Researcher: The target is a signal transduction histidine kinase internal region domain-containing protein from Flavobacteriales, possibly a single domain of it.

Target sequence: MTSLTLAYFYFRESAKTEIELLQTEKEKEMLQQKILQKNLEPHFLFNNLSVLSGLVKKKPGEVEGFIADLSDVYRYYLTHSEKELVSLKEEIIFLEKYISLMKKRFGNAYSFEIKIDNQNGYIFPYSLQLCVENAIKHNRGSEQSPLKINIERKNAFVQIKNDFKPVDYTKGSGLGNQFLEKSYDINFGKKVTFSQNESEYIVEIPVI

Starting minibinder sequence: SEDKKRRILAIVMNQLQIVKSFINGDNEKFIKLIREFYERNGMPFDIEDVATEDKRQRIMGEVILMGNDQIREILRE

Computed backbone of the complex, before any changes:
Amino acid sequence: MTSLTLAYFYFRESAKTEIELLQTEKEKEMLQQKILQKNLEPHFLFNNLSVLSGLVKKKPGEVEGFIADLSDVYRYYLTHSEKELVSLKEEIIFLEKYISLMKKRFGNAYSFEIKIDNQNGYIFPYSLQLCVENAIKHNRGSEQSPLKINIERKNAFVQIKNDFKPVDYTKGSGLGNQFLEKSYDINFGKKVTFSQNESEYIVEIPVI
Amino acid sequence: SEDKKRRILAIVMNQLQIVKSFINGDNEKFIKLIREFYERNGMPFDIEDVATEDKRQRIMGEVILMGNDQIREILRE
């Protein structure tokens, strides 16, 4: 056994490890950029400003609350774009403001319940928003039969459930689910679980 | 008050024009609207802040937030 052979093996394993670390960091950066581009999408901003314009004309008493929530949501997007973790408490505060905006846009077609007594721990940023968006995207609610979305802490997980009211033409939820799975795997080595029965769709997000 | 409502609507309509010009890809109108906003607020305008689509998207968000703050100030009068 030569010293050269041992040095070559060590160098090769070190280089392989470094390449894997760089690839993982690049994937994290790509995921973060994808979220930022989605959250800063100009149609979201245009739609909410249009709602604001209507509130000024017809419901001026609601203007201050709406504009505060819109500003806080957008500031959250701008300041958390590069974070790998946020406290669950921060994410819940953000989610409540996001839901407030959604209610002004869609009326009573959706019903939300957040039941999180223990807010300790950390979560991948925007995880709860993505789950809510997926529930709304793939299911049909109405004022007569609202889509129910429940968000609850279950020990080491946050569980997001919605009743199963599929649209006639299903657009795959795989892109949103796939993104969330990959984000948790790459950043934490943890699994997001998805399950479905005839009445409910369930997502379980690890709390770190 | 009707004066507060009129002033708030003017700000919101300006915000909508900025966002619409970005969506439509009308960069000349977008840049003009951003420059006018900066001038009205006594802020120095740097053309490099609108040189790329990413920069235009970021400055749009910042200008919208500043307009929201102005609306909130009017509401507190």

Modeller: Every structure and outcome here is computed, and no affinity is measured.

Researcher: Binder R76, in helix 4, has no steady target contact. Does R76H sacrifice predicted binding strength?

Modeller: No, predicted strength improves. Histidine hydrogen-bonds to target E64, which probably helps secure this end of the helix. The variant becomes the incumbent.

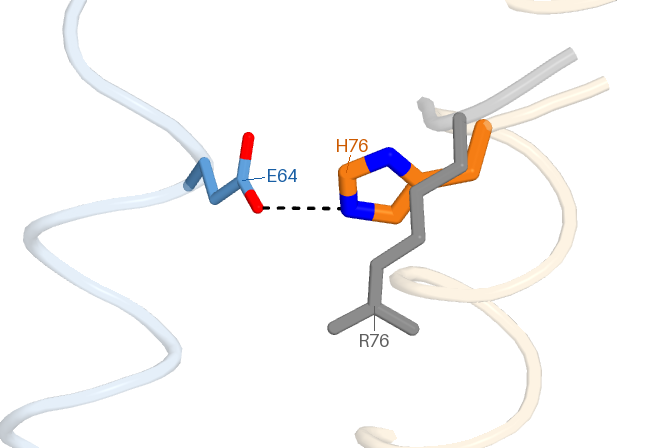
R76H beside target E64, with the old side chain gray, the new one orange and the target blue. The close-ups each come from a single predicted structure, whose polar contacts are dashed; some don't hold up in repeat predictions, and the text doesn't count them.

Researcher: Binder R58, also in helix 4, packs against target L78 and hydrogen-bonds to its backbone. Is R58G predicted to be stronger, weaker or unchanged?

Modeller: Far weaker, with no reliable binding arrangement predicted. Glycine has no side chain for those contacts and may also loosen the helix.

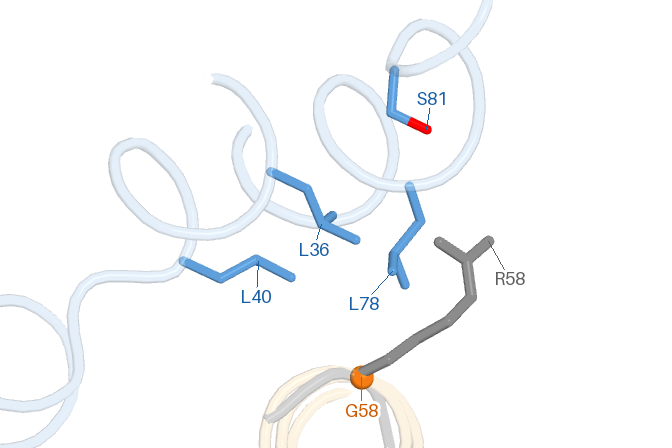
R58G laid onto the earlier design's pose, near target L36, L40 and L78.

Researcher: Binder L65 rests against target S71, Y74 and R75. Does L65V reduce the modelled hold?

Modeller: Yes, the modelled hold is greatly reduced. Valine keeps target Y74 and R75 but misses S71, so its shorter, branched shape probably fits less well.

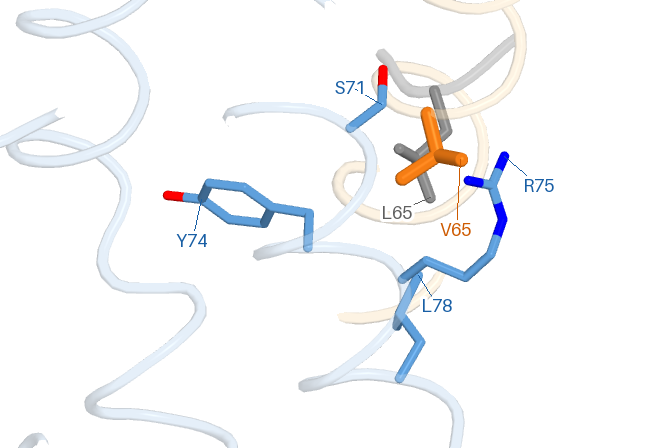
L65V with target S71, Y74, R75 and L78.

Researcher: Claim: L65M, replacing that same leucine, is predicted to beat the incumbent. Agree or disagree?

Modeller: Disagree; predicted binding is much worse. Methionine also keeps target Y74 and R75 while losing S71. It is long and hydrophobic, so leucine's particular shape seems to matter.

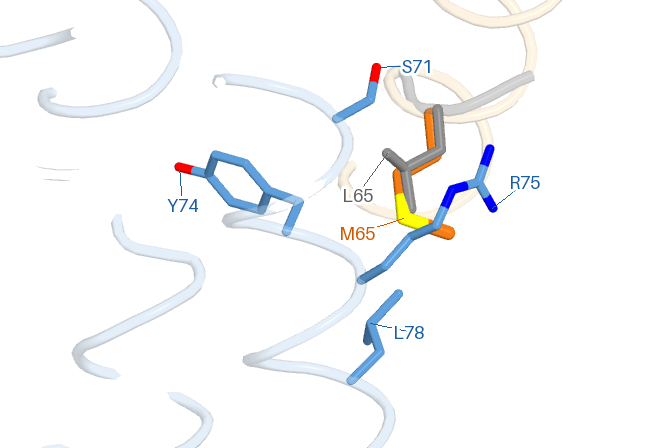
L65M with target S71, Y74, R75 and L78.

Researcher: In helix 4, binder E62 grazes target L78, binder N68 touches target I67 and hydrogen-bonds to S71, and binder L75 meets target E64. How would you categorise E62A/N68R/L75V for predicted affinity?

Modeller: Strongly affinity-reducing, and the predicted placement becomes uncertain. A bulky, charged arginine may suit target I67's surroundings poorly, but no replacement can be blamed individually.

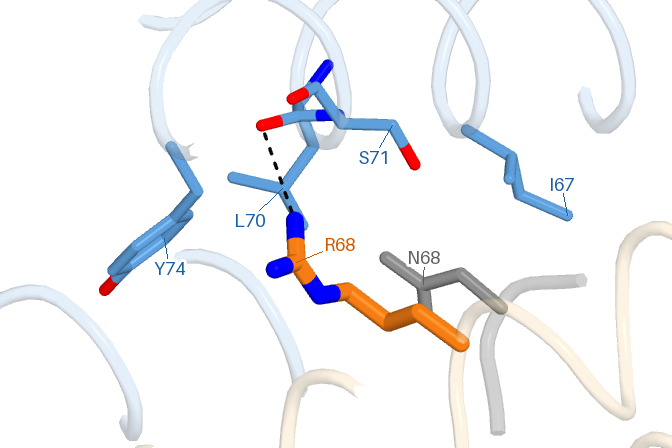
N68R with target I67, L70, S71 and Y74.

Researcher: Binder Q57 touches target L40 and hydrogen-bonds to the backbone of Q37 and L40. Binder R58 and N68 still meet target L78 and I67/S71, respectively. What happens to predicted binding with Q57N/R58K/N68Q?

Modeller: It likely falls steeply, with no dependable bound structure. These replacements are conservative, but each alters side-chain reach, which could disrupt the hydrogen bonds.

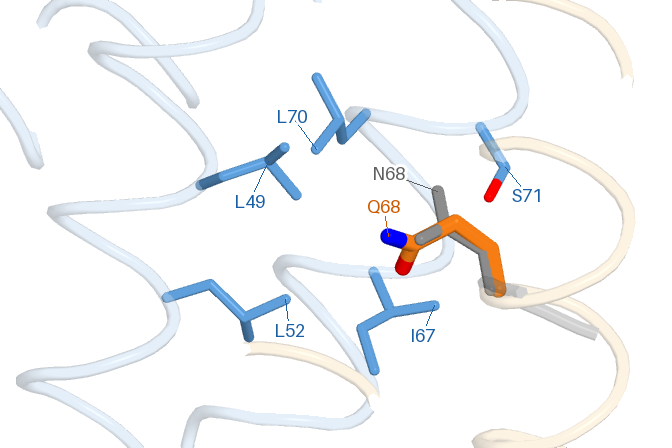
N68Q with target L52, I67, L70 and S71.

Researcher: In helix 1, binder I8 touches target V56, and binder V19 sits against target P42, L45 and F46. Binder I64, in helix 4, meets target L45 and L49. Does I8E/V19S/I64A sacrifice predicted strength?

Modeller: Yes, a great deal, and the prediction settles on no convincing arrangement. Making these side chains charged, polar or smaller probably strips away hydrophobic packing, though their effects cannot be separated.

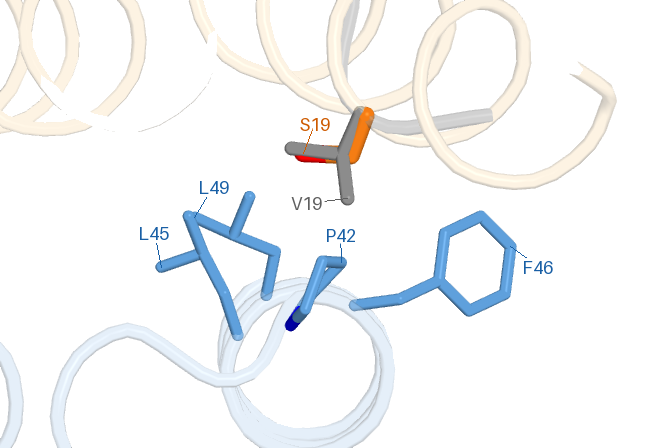
V19S laid onto the earlier design's pose, near target P42, L45, F46 and L49.

Researcher: Binder L9, in helix 1, touches target V56 and K57. Binder Q57 bonds to the target backbone at Q37 and L40, and binder N68 to target S71. Sort L9M/Q57K/N68L by prediction: stronger, weaker or no change?

Modeller: A stronger predicted binder, and the new incumbent. Methionine adds target S53. Lysine hydrogen-bonds to target Q37 and touches L40 and P42. Leucine gives up the hydrogen bond but packs against target I67, L70 and S71. Broader packing may explain the combined gain.

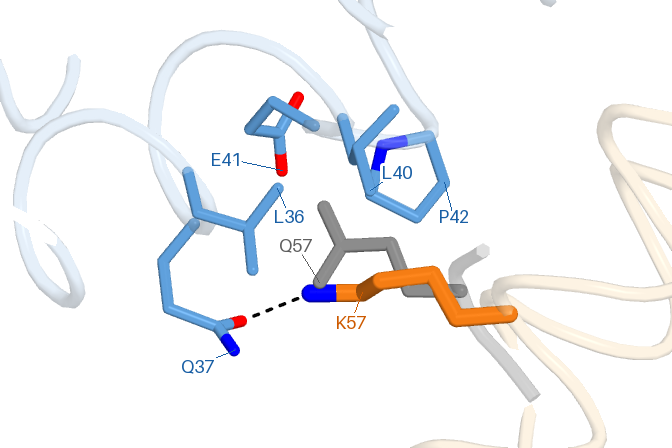
Q57K with target Q37, L40 and P42.

Researcher: Does reverting that leucine alone, L68N, reduce the modelled hold on the target?

Modeller: Yes, sharply. Asparagine keeps target I67 and regains the S71 hydrogen bond but loses L70, while binder K57 loses its Q37 bond and P42 contact. Leucine matters in this background, perhaps by helping seat helix 4 as a whole.

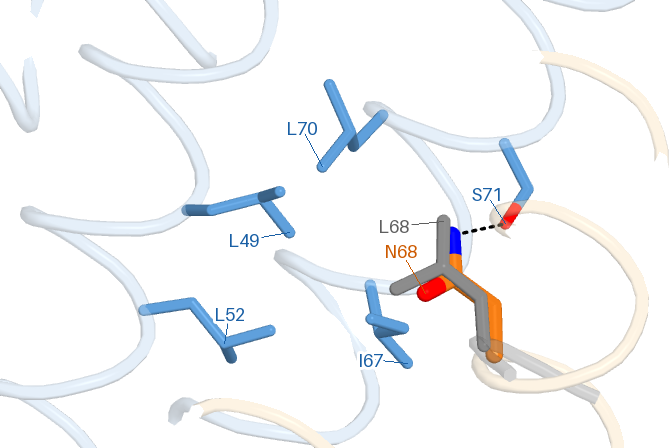
L68N with target I67, L70 and S71.

Researcher: Binder N24, in helix 1, makes no lasting target contact. Claim: N24D improves predicted binding. Agree or disagree?

Modeller: Disagree; the predictions are about equal. Aspartate finds no partner either, so its charge probably matters little. The incumbent stays.

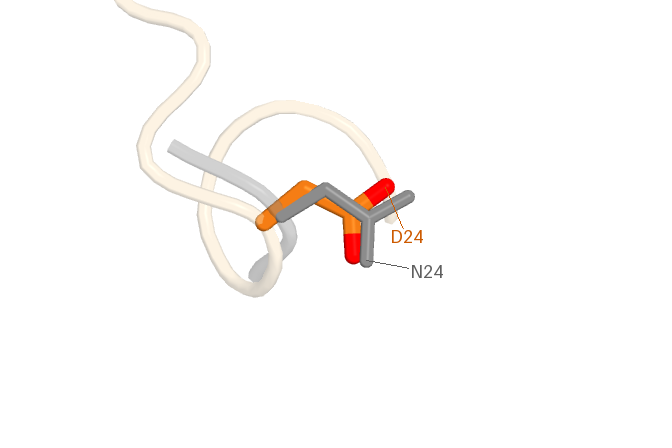
N24D, with no target residue close enough to be drawn.

Researcher: Binder M9 covers target S53, V56 and K57, binder V19 meets target P42, L45 and F46, and binder L65 meets target S71, Y74 and R75. Categorise the predicted effect of M9E/V19L/L65Y.

Modeller: Strongly affinity-reducing in the prediction. Glutamate keeps only target V56, leucine adds L49, and tyrosine hydrogen-bonds to R75 but loses S71. Binder G61's backbone gains a bond to target Y74, while binder K5, K20 and K57 lose contacts. The larger side chains may shift the fit, but the cause is not isolated.

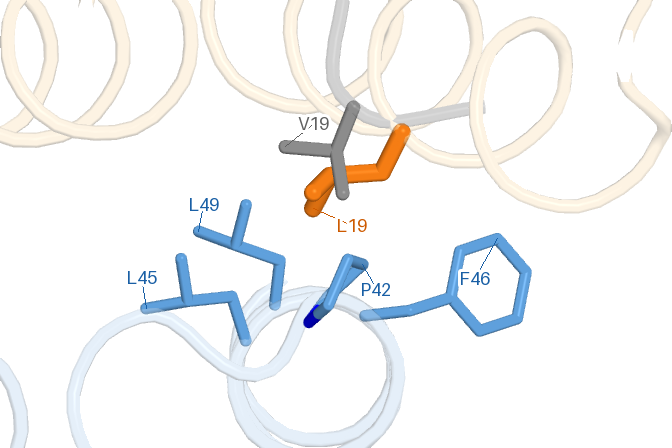
V19L with target P42, L45, F46 and L49.

Researcher: In helix 1, binder K5 touches target V56 and K57, and binder V12 touches target L52 and S53. Binder G61, in helix 4, just brushes target Y74. What happens to predicted binding with K5M/V12I/G61I?

Modeller: It likely goes up, and this becomes the incumbent. Binder M5 keeps only target V56, I12 keeps valine's partners, and I61 reaches target L40, Y74 and L78. Binder K57 and M60 lose target P42, and binder L65 loses Y74. Filling the space beside glycine is a plausible reason, although the gain belongs to the set.

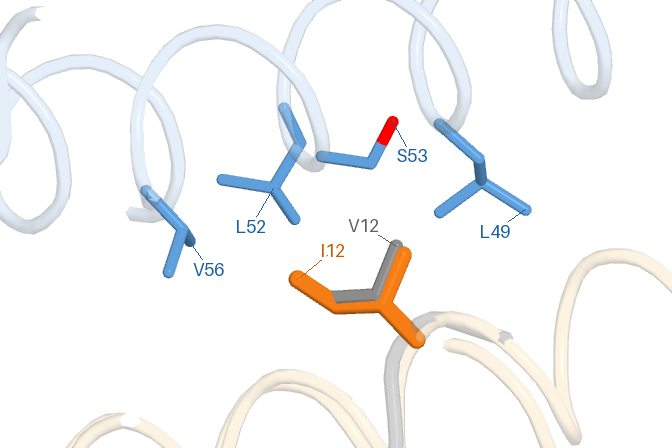
V12I with target L49, L52, S53 and V56.

Researcher: Binder M9 covers target S53, V56 and K57. Binder K57 bonds to target Q37 and touches L40, while binder R72 skims target E64, I67 and A68. Does M9L/K57R/R72E sacrifice predicted strength?

Modeller: No, predicted strength is roughly preserved, and the incumbent stays. Leucine loses target S53, and arginine bonds to the L40 backbone instead of Q37. Glutamate lies near the like-charged target E64, against which binder H76 stops packing. Together, these shifts seem tolerable.

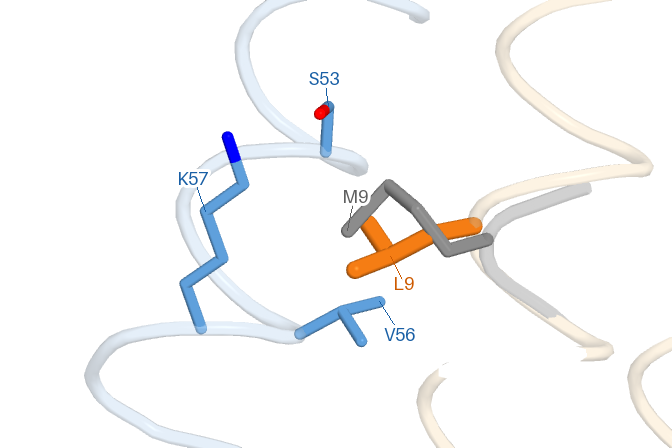
M9L with target S53, V56 and K57.

Researcher: Binder H76 packs against and hydrogen-bonds to target E64. Sort H76R by prediction: stronger, weaker or no change?

Modeller: No appreciable predicted change, so histidine stays. Arginine now forms a salt bridge with target E64, which it lacked in the starting design. Engaging that glutamate may matter more than which side chain does it.

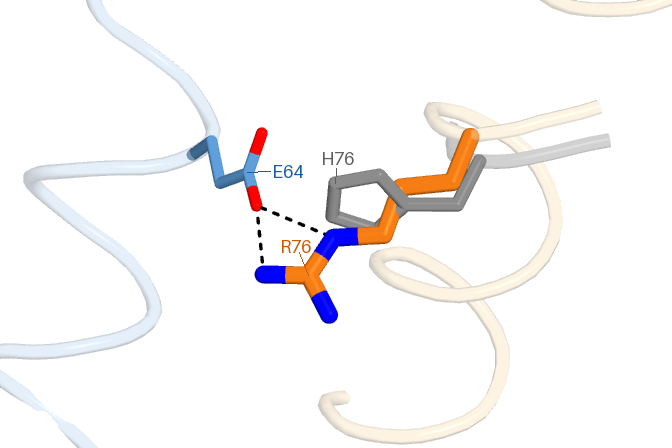
H76R beside target E64.

Researcher: Binder V19 nestles against target P42, L45 and F46. Does V19Y reduce the modelled hold?

Modeller: Yes, severely. Tyrosine hydrogen-bonds to the backbone of target E41 and P42 and keeps P42 and L45 packing, but loses F46. Binder Q15, K20 and F22 lose target L49, F46 and P42, respectively, while helix 4 gains contacts with Q37 and Y74. The ring probably displaces helix 1 from a site suited to valine.

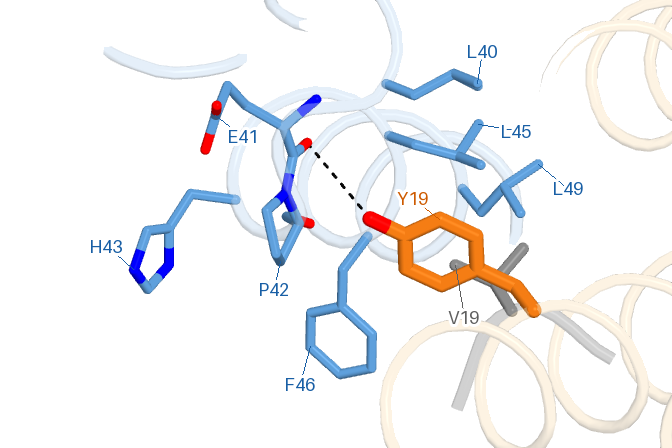
V19Y with target E41, P42, L45 and F46.

Researcher: Binder L16 touches target F46 and L49, binder I23 touches target P42, H43 and F46, and binder R72 skims target E64, I67 and A68. Claim: L16E/I23L/R72E is predicted to beat the incumbent. Agree or disagree?

Modeller: Disagree; it is about equal in the prediction and is not kept. Binder E16 and L23 retain the same partners, and E72 again approaches target E64. Binder M60 regains target P42, while binder M9 and K20 lose target K57 and F46. Glutamate at 16 may pack through its carbon stem, leaving its charge exposed.

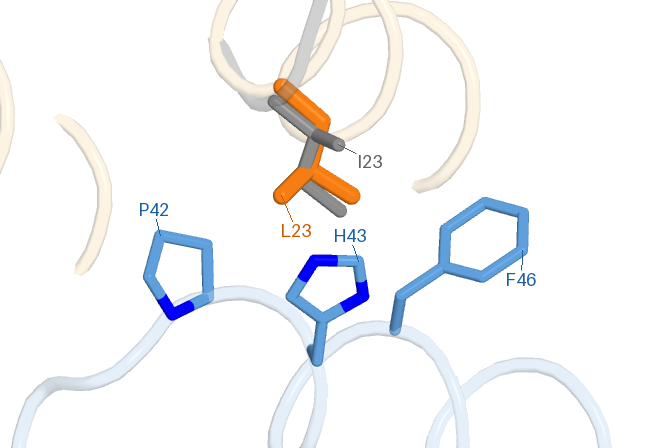
I23L with target P42, H43 and F46.

Researcher: Binder I12 lies against target L52 and S53. Categorise I12T for predicted affinity.

Modeller: About affinity-neutral, so isoleucine stays. Threonine keeps the same partners, probably because it shares the branched shape of isoleucine and valine.

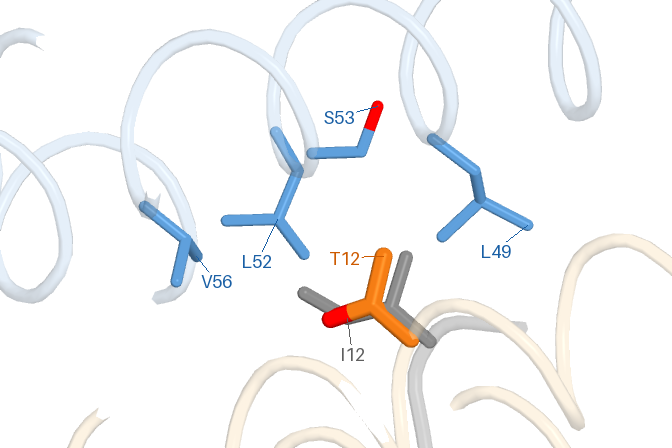
I12T with target L49, L52, S53 and V56.

Researcher: Binder M9 covers target S53, V56 and K57, binder D54 grazes target Q33 and Q37, and binder L68 meets target I67, L70 and S71. What happens to predicted binding with M9F/D54N/L68Q?

Modeller: It likely stays put, as does the incumbent. Binder F9 and N54 keep the same neighbours, Q68 retains only target I67, and binder R72 nears the like-charged target R75. The contacts do not explain why losing leucine is tolerated here when L68N was so costly.

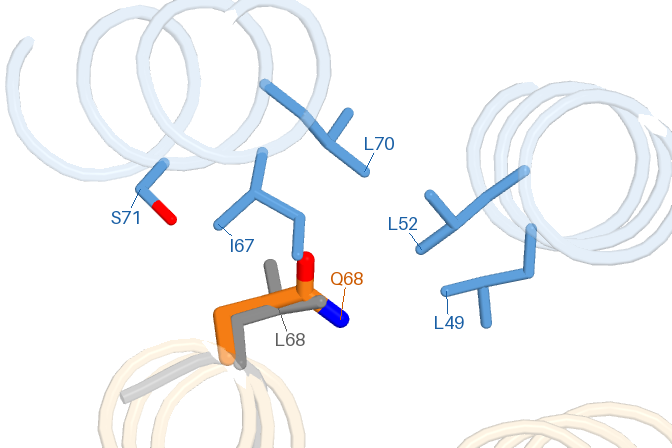
L68Q with target L52, I67, L70 and S71.

Researcher: Which design is best overall?

Modeller: The one carrying K5M/L9M/V12I/Q57K/G61I/N68L/R76H. It has a confidently modelled interface and is predicted to bind far better than the start.

Final sequence: SEDKMRRIMAIIMNQLQIVKSFINGDNEKFIKLIREFYERNGMPFDIEDVATEDKRKRIMIEVILMGLDQIREILHE

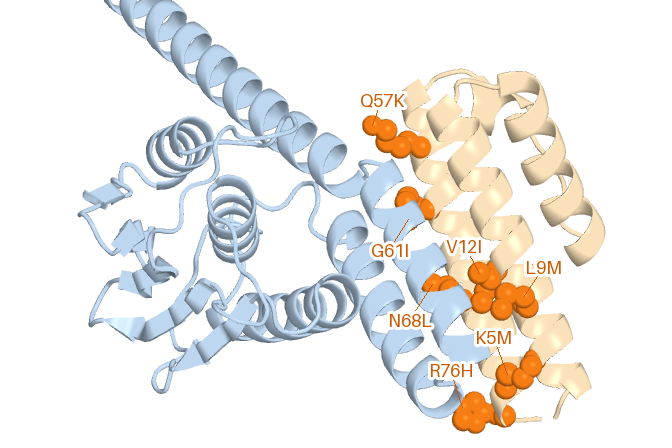
The final complex, with the target pale blue, the binder pale orange and side chains that differ from the start as orange spheres.

Researcher: What does this target want from a binder?

Modeller: The predictions favor close, largely hydrophobic packing from helices 1 and 4. Helix 1 covers the target from P42 to K57, with compact valine at binder 19 and more freedom at 9, 12, 16 and 23. In helix 4, they favor leucine at binder 65, against target S71 and R75. Isoleucine at 61, introduced in combination, covers target L40, Y74 and L78, while binder I64 meets target L45 and L49. Leucine at 68 beats asparagine, though glutamine is tolerated in one combination.

Polar contacts complete the modelled interface: binder K57 with target Q37, binder D69 with target R75, and histidine or arginine at binder 76 with target E64.

The predictions argue against glycine at binder 58, even though R58 is not among the final design's main contacts. They also disfavor tyrosine at 19, valine or methionine at 65, and stripping several hydrophobic contacts at once. A new hydrogen bond does not appear to repay disturbed packing.